The starting design is a nanobody modelled against a bacterial acyl carrier protein, with all three of its binding loops, CDR1 to CDR3, resting on a largely helical, hydrophobic face. The structures and binding outcomes described here are computational estimates, and none has been measured.

Target sequence: MNITNDSVLNDIQGAILDVVGPEWADEMDITPDTNMTTGIELDSIEISKVIEAMFQRYPHVRFEEWFASMDIQRIMALTLGDIADFVVRESQGVSSA

Starting nanobody: QVKLEESGGGLVQAGGSLRLSCAASGSIRSFFYVGWFRQAPGKEREFVADILSILDLTYYADSVKGRFTIYRDNYKNTVYLQMNSLKPEDTAVYYCNAFDLKRQREYWGQGTQVTVSS

Residues are numbered sequentially along each chain, without an antibody numbering scheme. The nanobody's CDR1 lies against the target's Thr37, Ser44, Ile72, Ile75 and Met76. CDR2 covers a patch including Ile51, Phe67 and Ile72, while CDR3 reaches Thr37, Thr38 and Met76. Each round mutates the parent sequence, meaning the best design so far. Mutated residues always belong to the nanobody, and the residues they touch belong to the target.

The first round changes leucine 57 to methionine and phenylalanine 99 to leucine. Leu57 rests on Phe67, and Phe99 on Met76. This variant's predicted binding is far weaker than the parent's, and it is set aside. No reliable bound arrangement emerges, so neither mutation can be singled out.

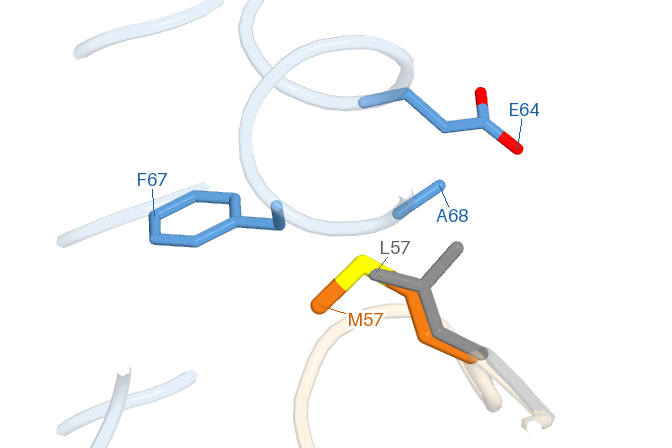
Leucine 57 to methionine, overlaid on the parent's pose near Glu64, Phe67 and Ala68, with the old side chain gray, the new one orange and target residues blue. Dashes in these pictures mark polar contacts in a single prediction; only those that persist from model to model count as bonds in the text.

Round two changes leucine 101, which lies against Thr37, to serine. Predicted affinity rises, and the variant becomes the parent sequence. Serine keeps that contact, while the nanobody's Tyr33 gains Met76 and its backbone hydrogen bonding to the target's Ser44 rearranges. A smaller side chain may let the loops settle more closely.

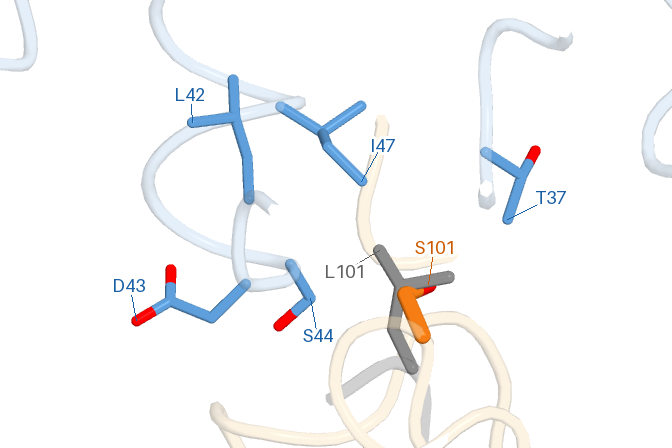
Leucine 101 to serine, with the target's Thr37, Leu42, Ser44 and Ile47.

Next, leucine 57, on Phe67, is changed to isoleucine. The target is expected to be bound about as well as before, so the parent stays. Isoleucine touches Glu64, Phe67 and Ala68, but the nanobody's Ser53 loses a backbone hydrogen bond to Ser48. Either hydrophobic isomer seems to serve.

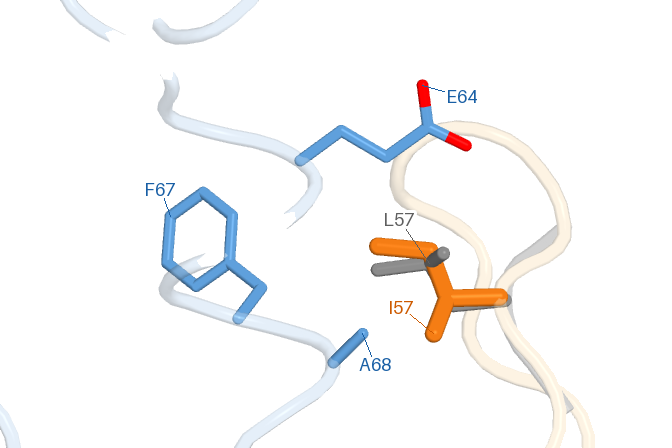
Leucine 57 to isoleucine, with the target's Glu64, Phe67 and Ala68.

Round four combines arginine 29 to tyrosine with tyrosine 59 to phenylalanine. Arg29 touches Ile45 and bonds to Ser44 through its backbone; Tyr59 lies on Ala68 and Ile72 and hydrogen-bonds to the backbone of Phe67. Modelled binding is on par with that of the parent, which is kept. Tyr29 makes no lasting contact, and Phe59, lacking the hydroxyl, simply rests on Ala68 and Ile75. The lost hydrogen bonds appear dispensable.

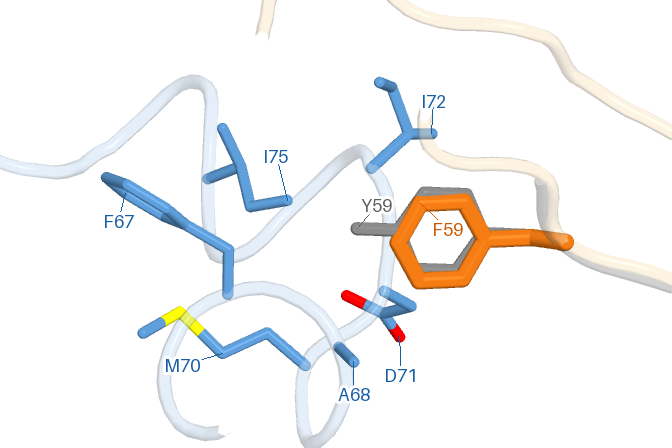
Tyrosine 59 to phenylalanine, with the target's Phe67, Ala68, Ile72 and Ile75.

Round five changes phenylalanine 32 to leucine and serine 53 to threonine. Phe32 sits among Thr37, Ile75 and Met76, and Ser53 hydrogen-bonds to Ser48. Computed affinity falls, and the pair is dropped. Leu32 no longer reaches Ile75, Thr53 trades the Ser48 bonds for contact with Ser44, and the nanobody's Ile54 leaves Phe67. Either mutation could be responsible.

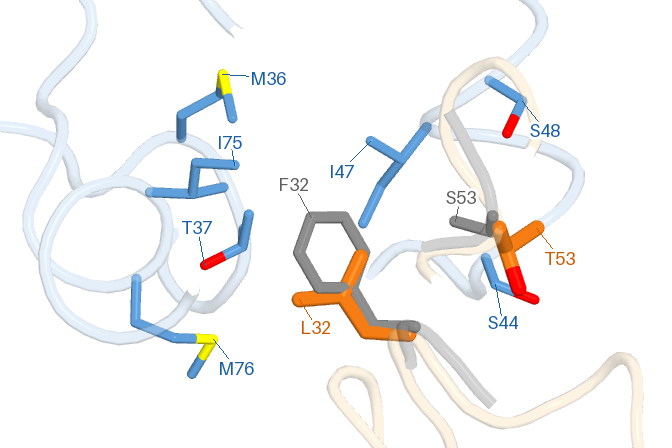
Phenylalanine 32 to leucine and serine 53 to threonine, with the target's Thr37, Ser44, Ser48, Ile75 and Met76.

Round six takes serine 53 to tyrosine and glutamine 104 to threonine. Ser53 bonds to Ser48, and Gln104 to the backbone of Thr38. The target is predicted to be held less well than by the parent, which remains. Both new residues touch the target without those hydrogen bonds, and the nanobody's Ile54 again leaves Phe67. Extra bulk at 53 may displace its neighbour, though the shorter residue at 104 could also matter.

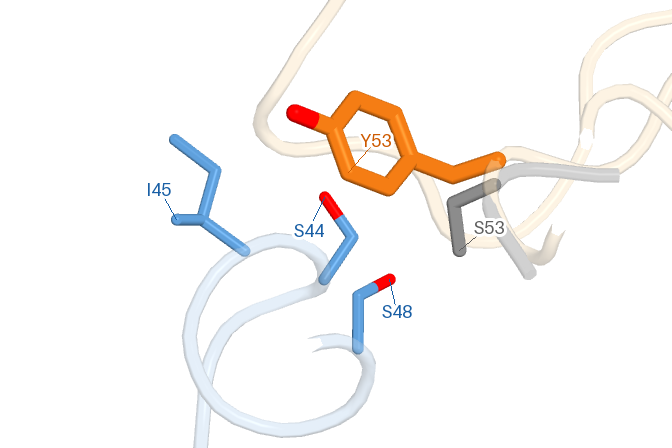
Serine 53 to tyrosine, with the target's Ser44, Ile45 and Ser48.

In round seven, leucine 55 to histidine accompanies serine 101 to alanine. Leu55 lies against the target's Phe55 and Glu64, and Ser101 against Thr37. Predicted binding matches the parent's, and neither mutation is kept. His55 retains the phenylalanine contact and hydrogen-bonds to Glu52, while Ala101 only grazes its surroundings. Unless the effects cancel, smallness seems to matter more at 101 than the hydroxyl.

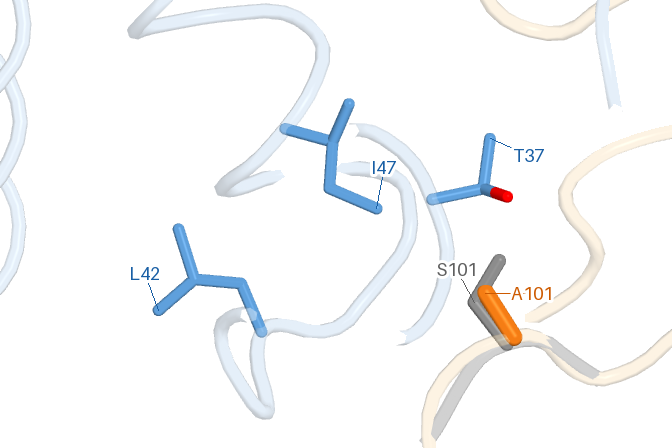
Serine 101 to alanine, with the target's Thr37, Leu42 and Ile47.

Round eight changes tyrosine 33, which spans Ile72 and Met76, to valine. Modelled affinity drops sharply, and the variant is discarded. Valine reaches only Ile72, and the nanobody's Phe32 also loses Met76. A short, branched side chain probably cannot cover this hydrophobic surface as the ring does.

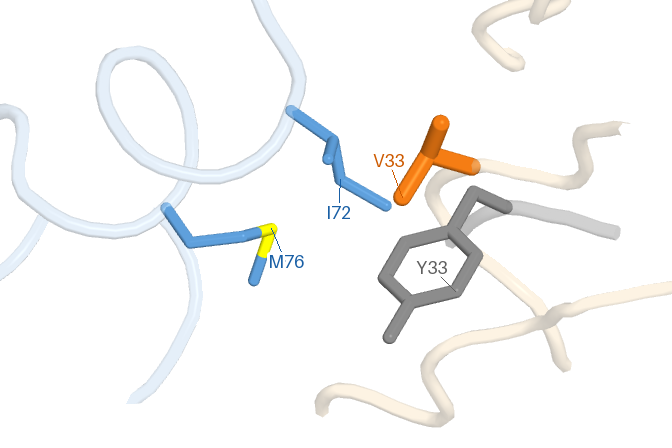
Tyrosine 33 to valine, with the target's Ile72 and Met76.

Round nine changes arginine 29 to lysine and glutamine 104 to arginine. Arg29 contacts Ser44 and Ile45, while Gln104 rests on Thr38 and bonds to its backbone. The target is expected to be bound more tightly, and both mutations enter the parent sequence. Lys29 keeps only Ile45, Arg104 preserves the Thr38 contacts, and the nanobody's Ser101 gains a hydrogen bond to Ser44. Added positive charge may suit this acidic target, but no salt bridge appears and the credit cannot be divided.

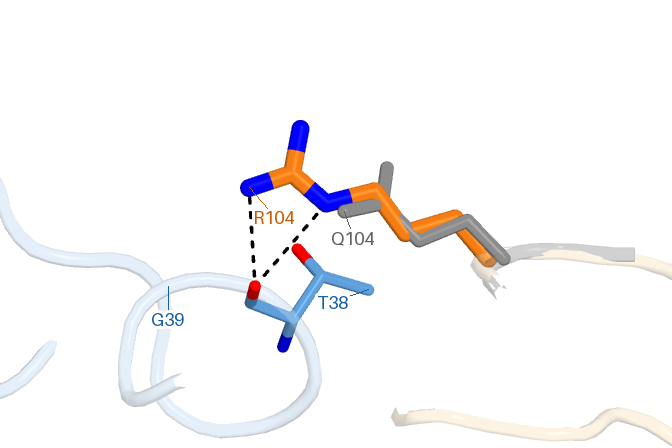
Glutamine 104 to arginine, with the target's Thr38 and Gly39.

Round ten pairs tyrosine 33 to isoleucine with leucine 57 to arginine. Tyr33 covers Ile72 and Met76, and Leu57 now touches Glu64 and Phe67. Computed binding is far weaker, so the parent stands. The variant finds no dependable placement. Losing the ring at 33 could suffice, judging from round eight, although a charge beside Phe67 may contribute.

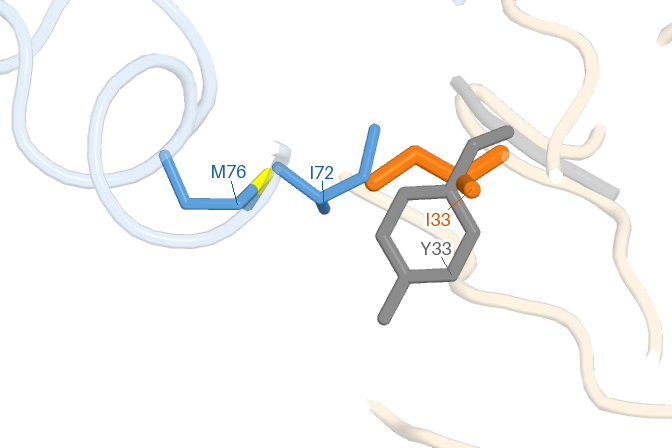
Tyrosine 33 to isoleucine, with the target's Ile72 and Met76.

Round eleven changes lysine 29 to leucine and serine 101 to glutamate. Lys29 touches Ile45, while Ser101 hydrogen-bonds to Ser44 and the backbone of Thr37. Predicted affinity falls steeply, and the pair is rejected. Leu29 keeps Ile45 and adds a backbone bond to Ser44. Glu101 fits against Thr37, Ser44 and Ile47, but the nanobody's Asp50 and Tyr59 both lose Ile72. A longer, negative side chain near the target's Asp43 is a plausible culprit, though it is not tested alone.

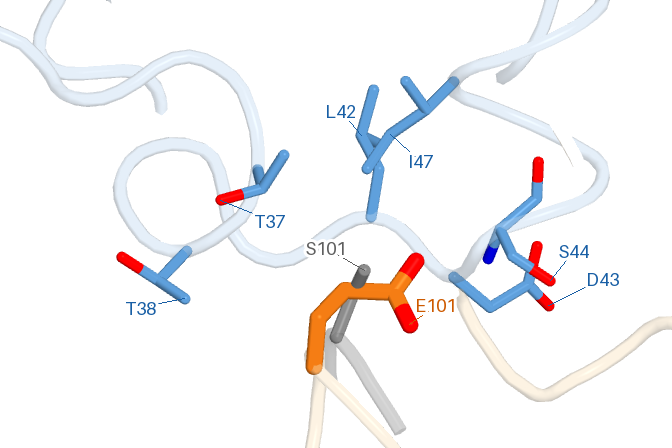
Serine 101 to glutamate, with the target's Thr37, Asp43, Ser44 and Ile47.

In round twelve, serine 53 to glutamate joins phenylalanine 99 to tyrosine. Ser53 bonds to Ser48, and Phe99 touches Thr37, Thr38 and Met76. The target is expected to be bound less well, leaving the parent in place. Glu53 shifts to Ser44 and Ile45, Tyr99 keeps only Met76, and the nanobody's Ser101 loses its hold on Thr37 and Ser44. The added hydroxyl may disturb CDR3, or the acid may be unwelcome.

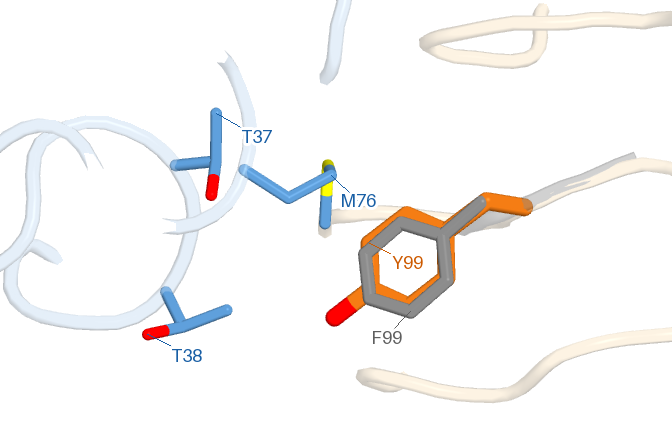
Phenylalanine 99 to tyrosine, with the target's Thr37, Thr38 and Met76.

Round thirteen changes leucine 55, which touches the target's Glu52, Phe55 and Glu64, to alanine. Modelled binding is about equal to the parent's, and leucine is retained. Alanine keeps only a backbone hydrogen bond to Glu52, suggesting that leucine's packing contributes little.

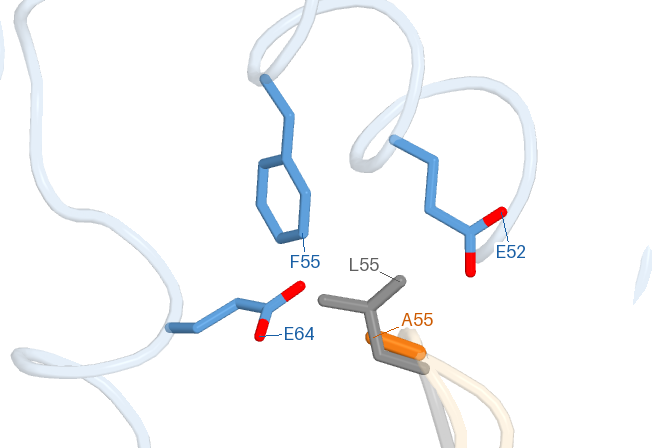
Leucine 55 to alanine, with the target's Glu52, Phe55 and Glu64.

Round fourteen combines tyrosine 33 to isoleucine with phenylalanine 99 to leucine. Both rings touch Met76, Tyr33 also reaching Ile72 and Phe99 reaching Thr37 and Thr38. Computed affinity drops greatly, and the parent is unchanged. No convincing complex forms, which suggests that hydrophobicity alone cannot replace this pair of rings.

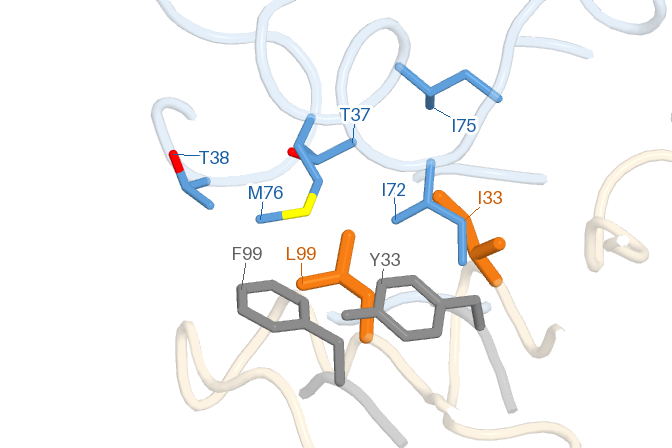
Tyrosine 33 to isoleucine and phenylalanine 99 to leucine, with the target's Thr37, Thr38, Ile72 and Met76.

Round fifteen changes only phenylalanine 99, between Thr37, Thr38 and Met76, to valine. The target is predicted to be bound far less well, and the mutation is dropped. The model again finds no trustworthy arrangement. This isolates position 99, whose ring probably fills a space that valine cannot.

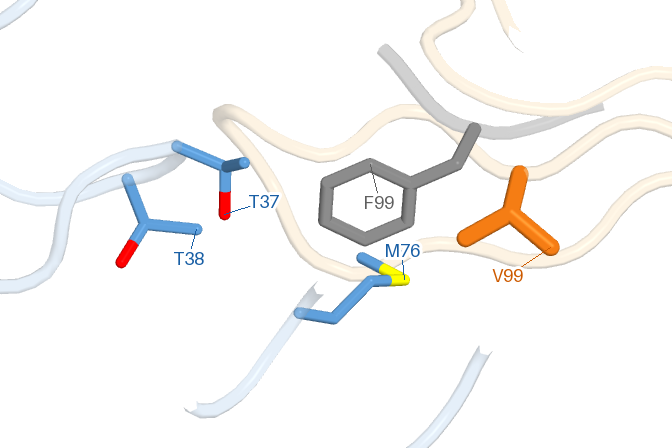
Phenylalanine 99 to valine, with the target's Thr37, Thr38 and Met76.

Round sixteen changes leucine 55, beside the target's Glu52, Phe55 and Glu64, to tyrosine. Predicted binding is stronger, and this variant becomes the parent sequence. Tyr55 lies against Ile51, Phe63, Glu64 and Phe67, while the nanobody's Phe32 gains Ile47 and its Ser53 loses the bond to Ser48. The large ring seems to reach an aromatic patch that leucine, alanine and histidine all miss.

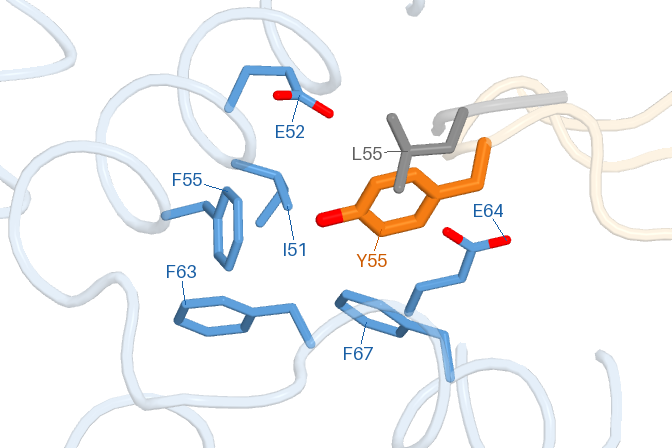
Leucine 55 to tyrosine, with the target's Ile51, Phe63, Glu64 and Phe67.

Round seventeen changes tyrosine 55, on Ile51, Phe63, Glu64 and Phe67, to glycine. Modelled affinity falls a long way, so tyrosine stays. Gly55 merely brushes Glu52 and Glu64. The aromatic packing is gone, and glycine's flexibility may also loosen the loop.

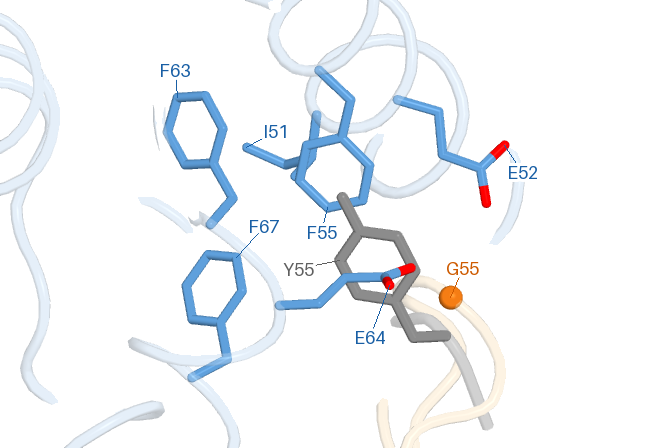
Tyrosine 55 to glycine, with the target's Ile51, Glu52, Phe63, Glu64 and Phe67.

Round eighteen pairs tyrosine 55 to glycine with serine 101 to leucine. Tyr55 occupies the aromatic patch, and Ser101 touches Thr37 and bonds to its backbone. The target is expected to be held far more weakly, and the parent is retained. No credible placement results, consistent with each mutation removing a side chain favored earlier.

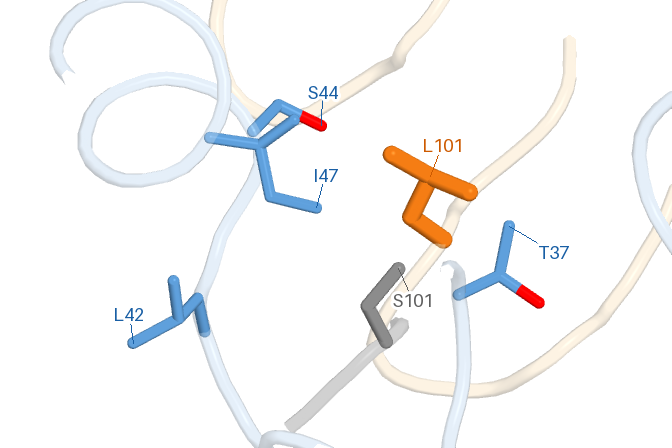
Serine 101 to leucine, with the target's Thr37, Leu42, Ser44 and Ile47.

The best design is therefore that of round sixteen, carrying arginine 29 to lysine, leucine 55 to tyrosine, leucine 101 to serine and glutamine 104 to arginine. It is predicted to bind far better than the starting nanobody, with a confidently modelled interface.

Final nanobody: QVKLEESGGGLVQAGGSLRLSCAASGSIKSFFYVGWFRQAPGKEREFVADILSIYDLTYYADSVKGRFTIYRDNYKNTVYLQMNSLKPEDTAVYYCNAFDSKRRREYWGQGTQVTVSS

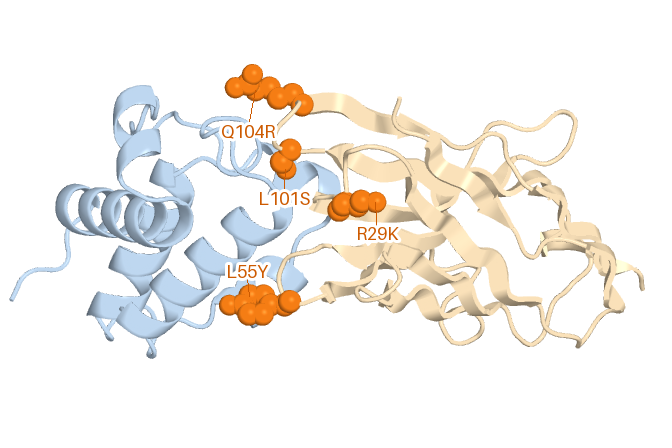
The final complex, with the target pale blue, the nanobody pale orange and the side chains that differ from the start as orange spheres.

Against this target, the predictions favor aromatic rings over the hydrophobic face: the nanobody's Tyr33 on Ile72 and Met76, Phe99 on Thr38 and Met76, and Tyr55 on Ile51, Phe63 and Phe67. Phe32 and the aliphatic residues at 54 and 57 complete the packing, though their individual importance is less certain. Beside the target's Thr37, position 101 does best with a small side chain such as serine. Arg104 reaches the backbone of Thr38, but its benefit is seen only together with Lys29.

The predictions argue against smaller aliphatic residues at 33 or 99, glycine at 55, and leucine at 101. With less certainty, because these mutations come only in pairs, they also disfavor glutamate at 101 and anything larger than serine at 53.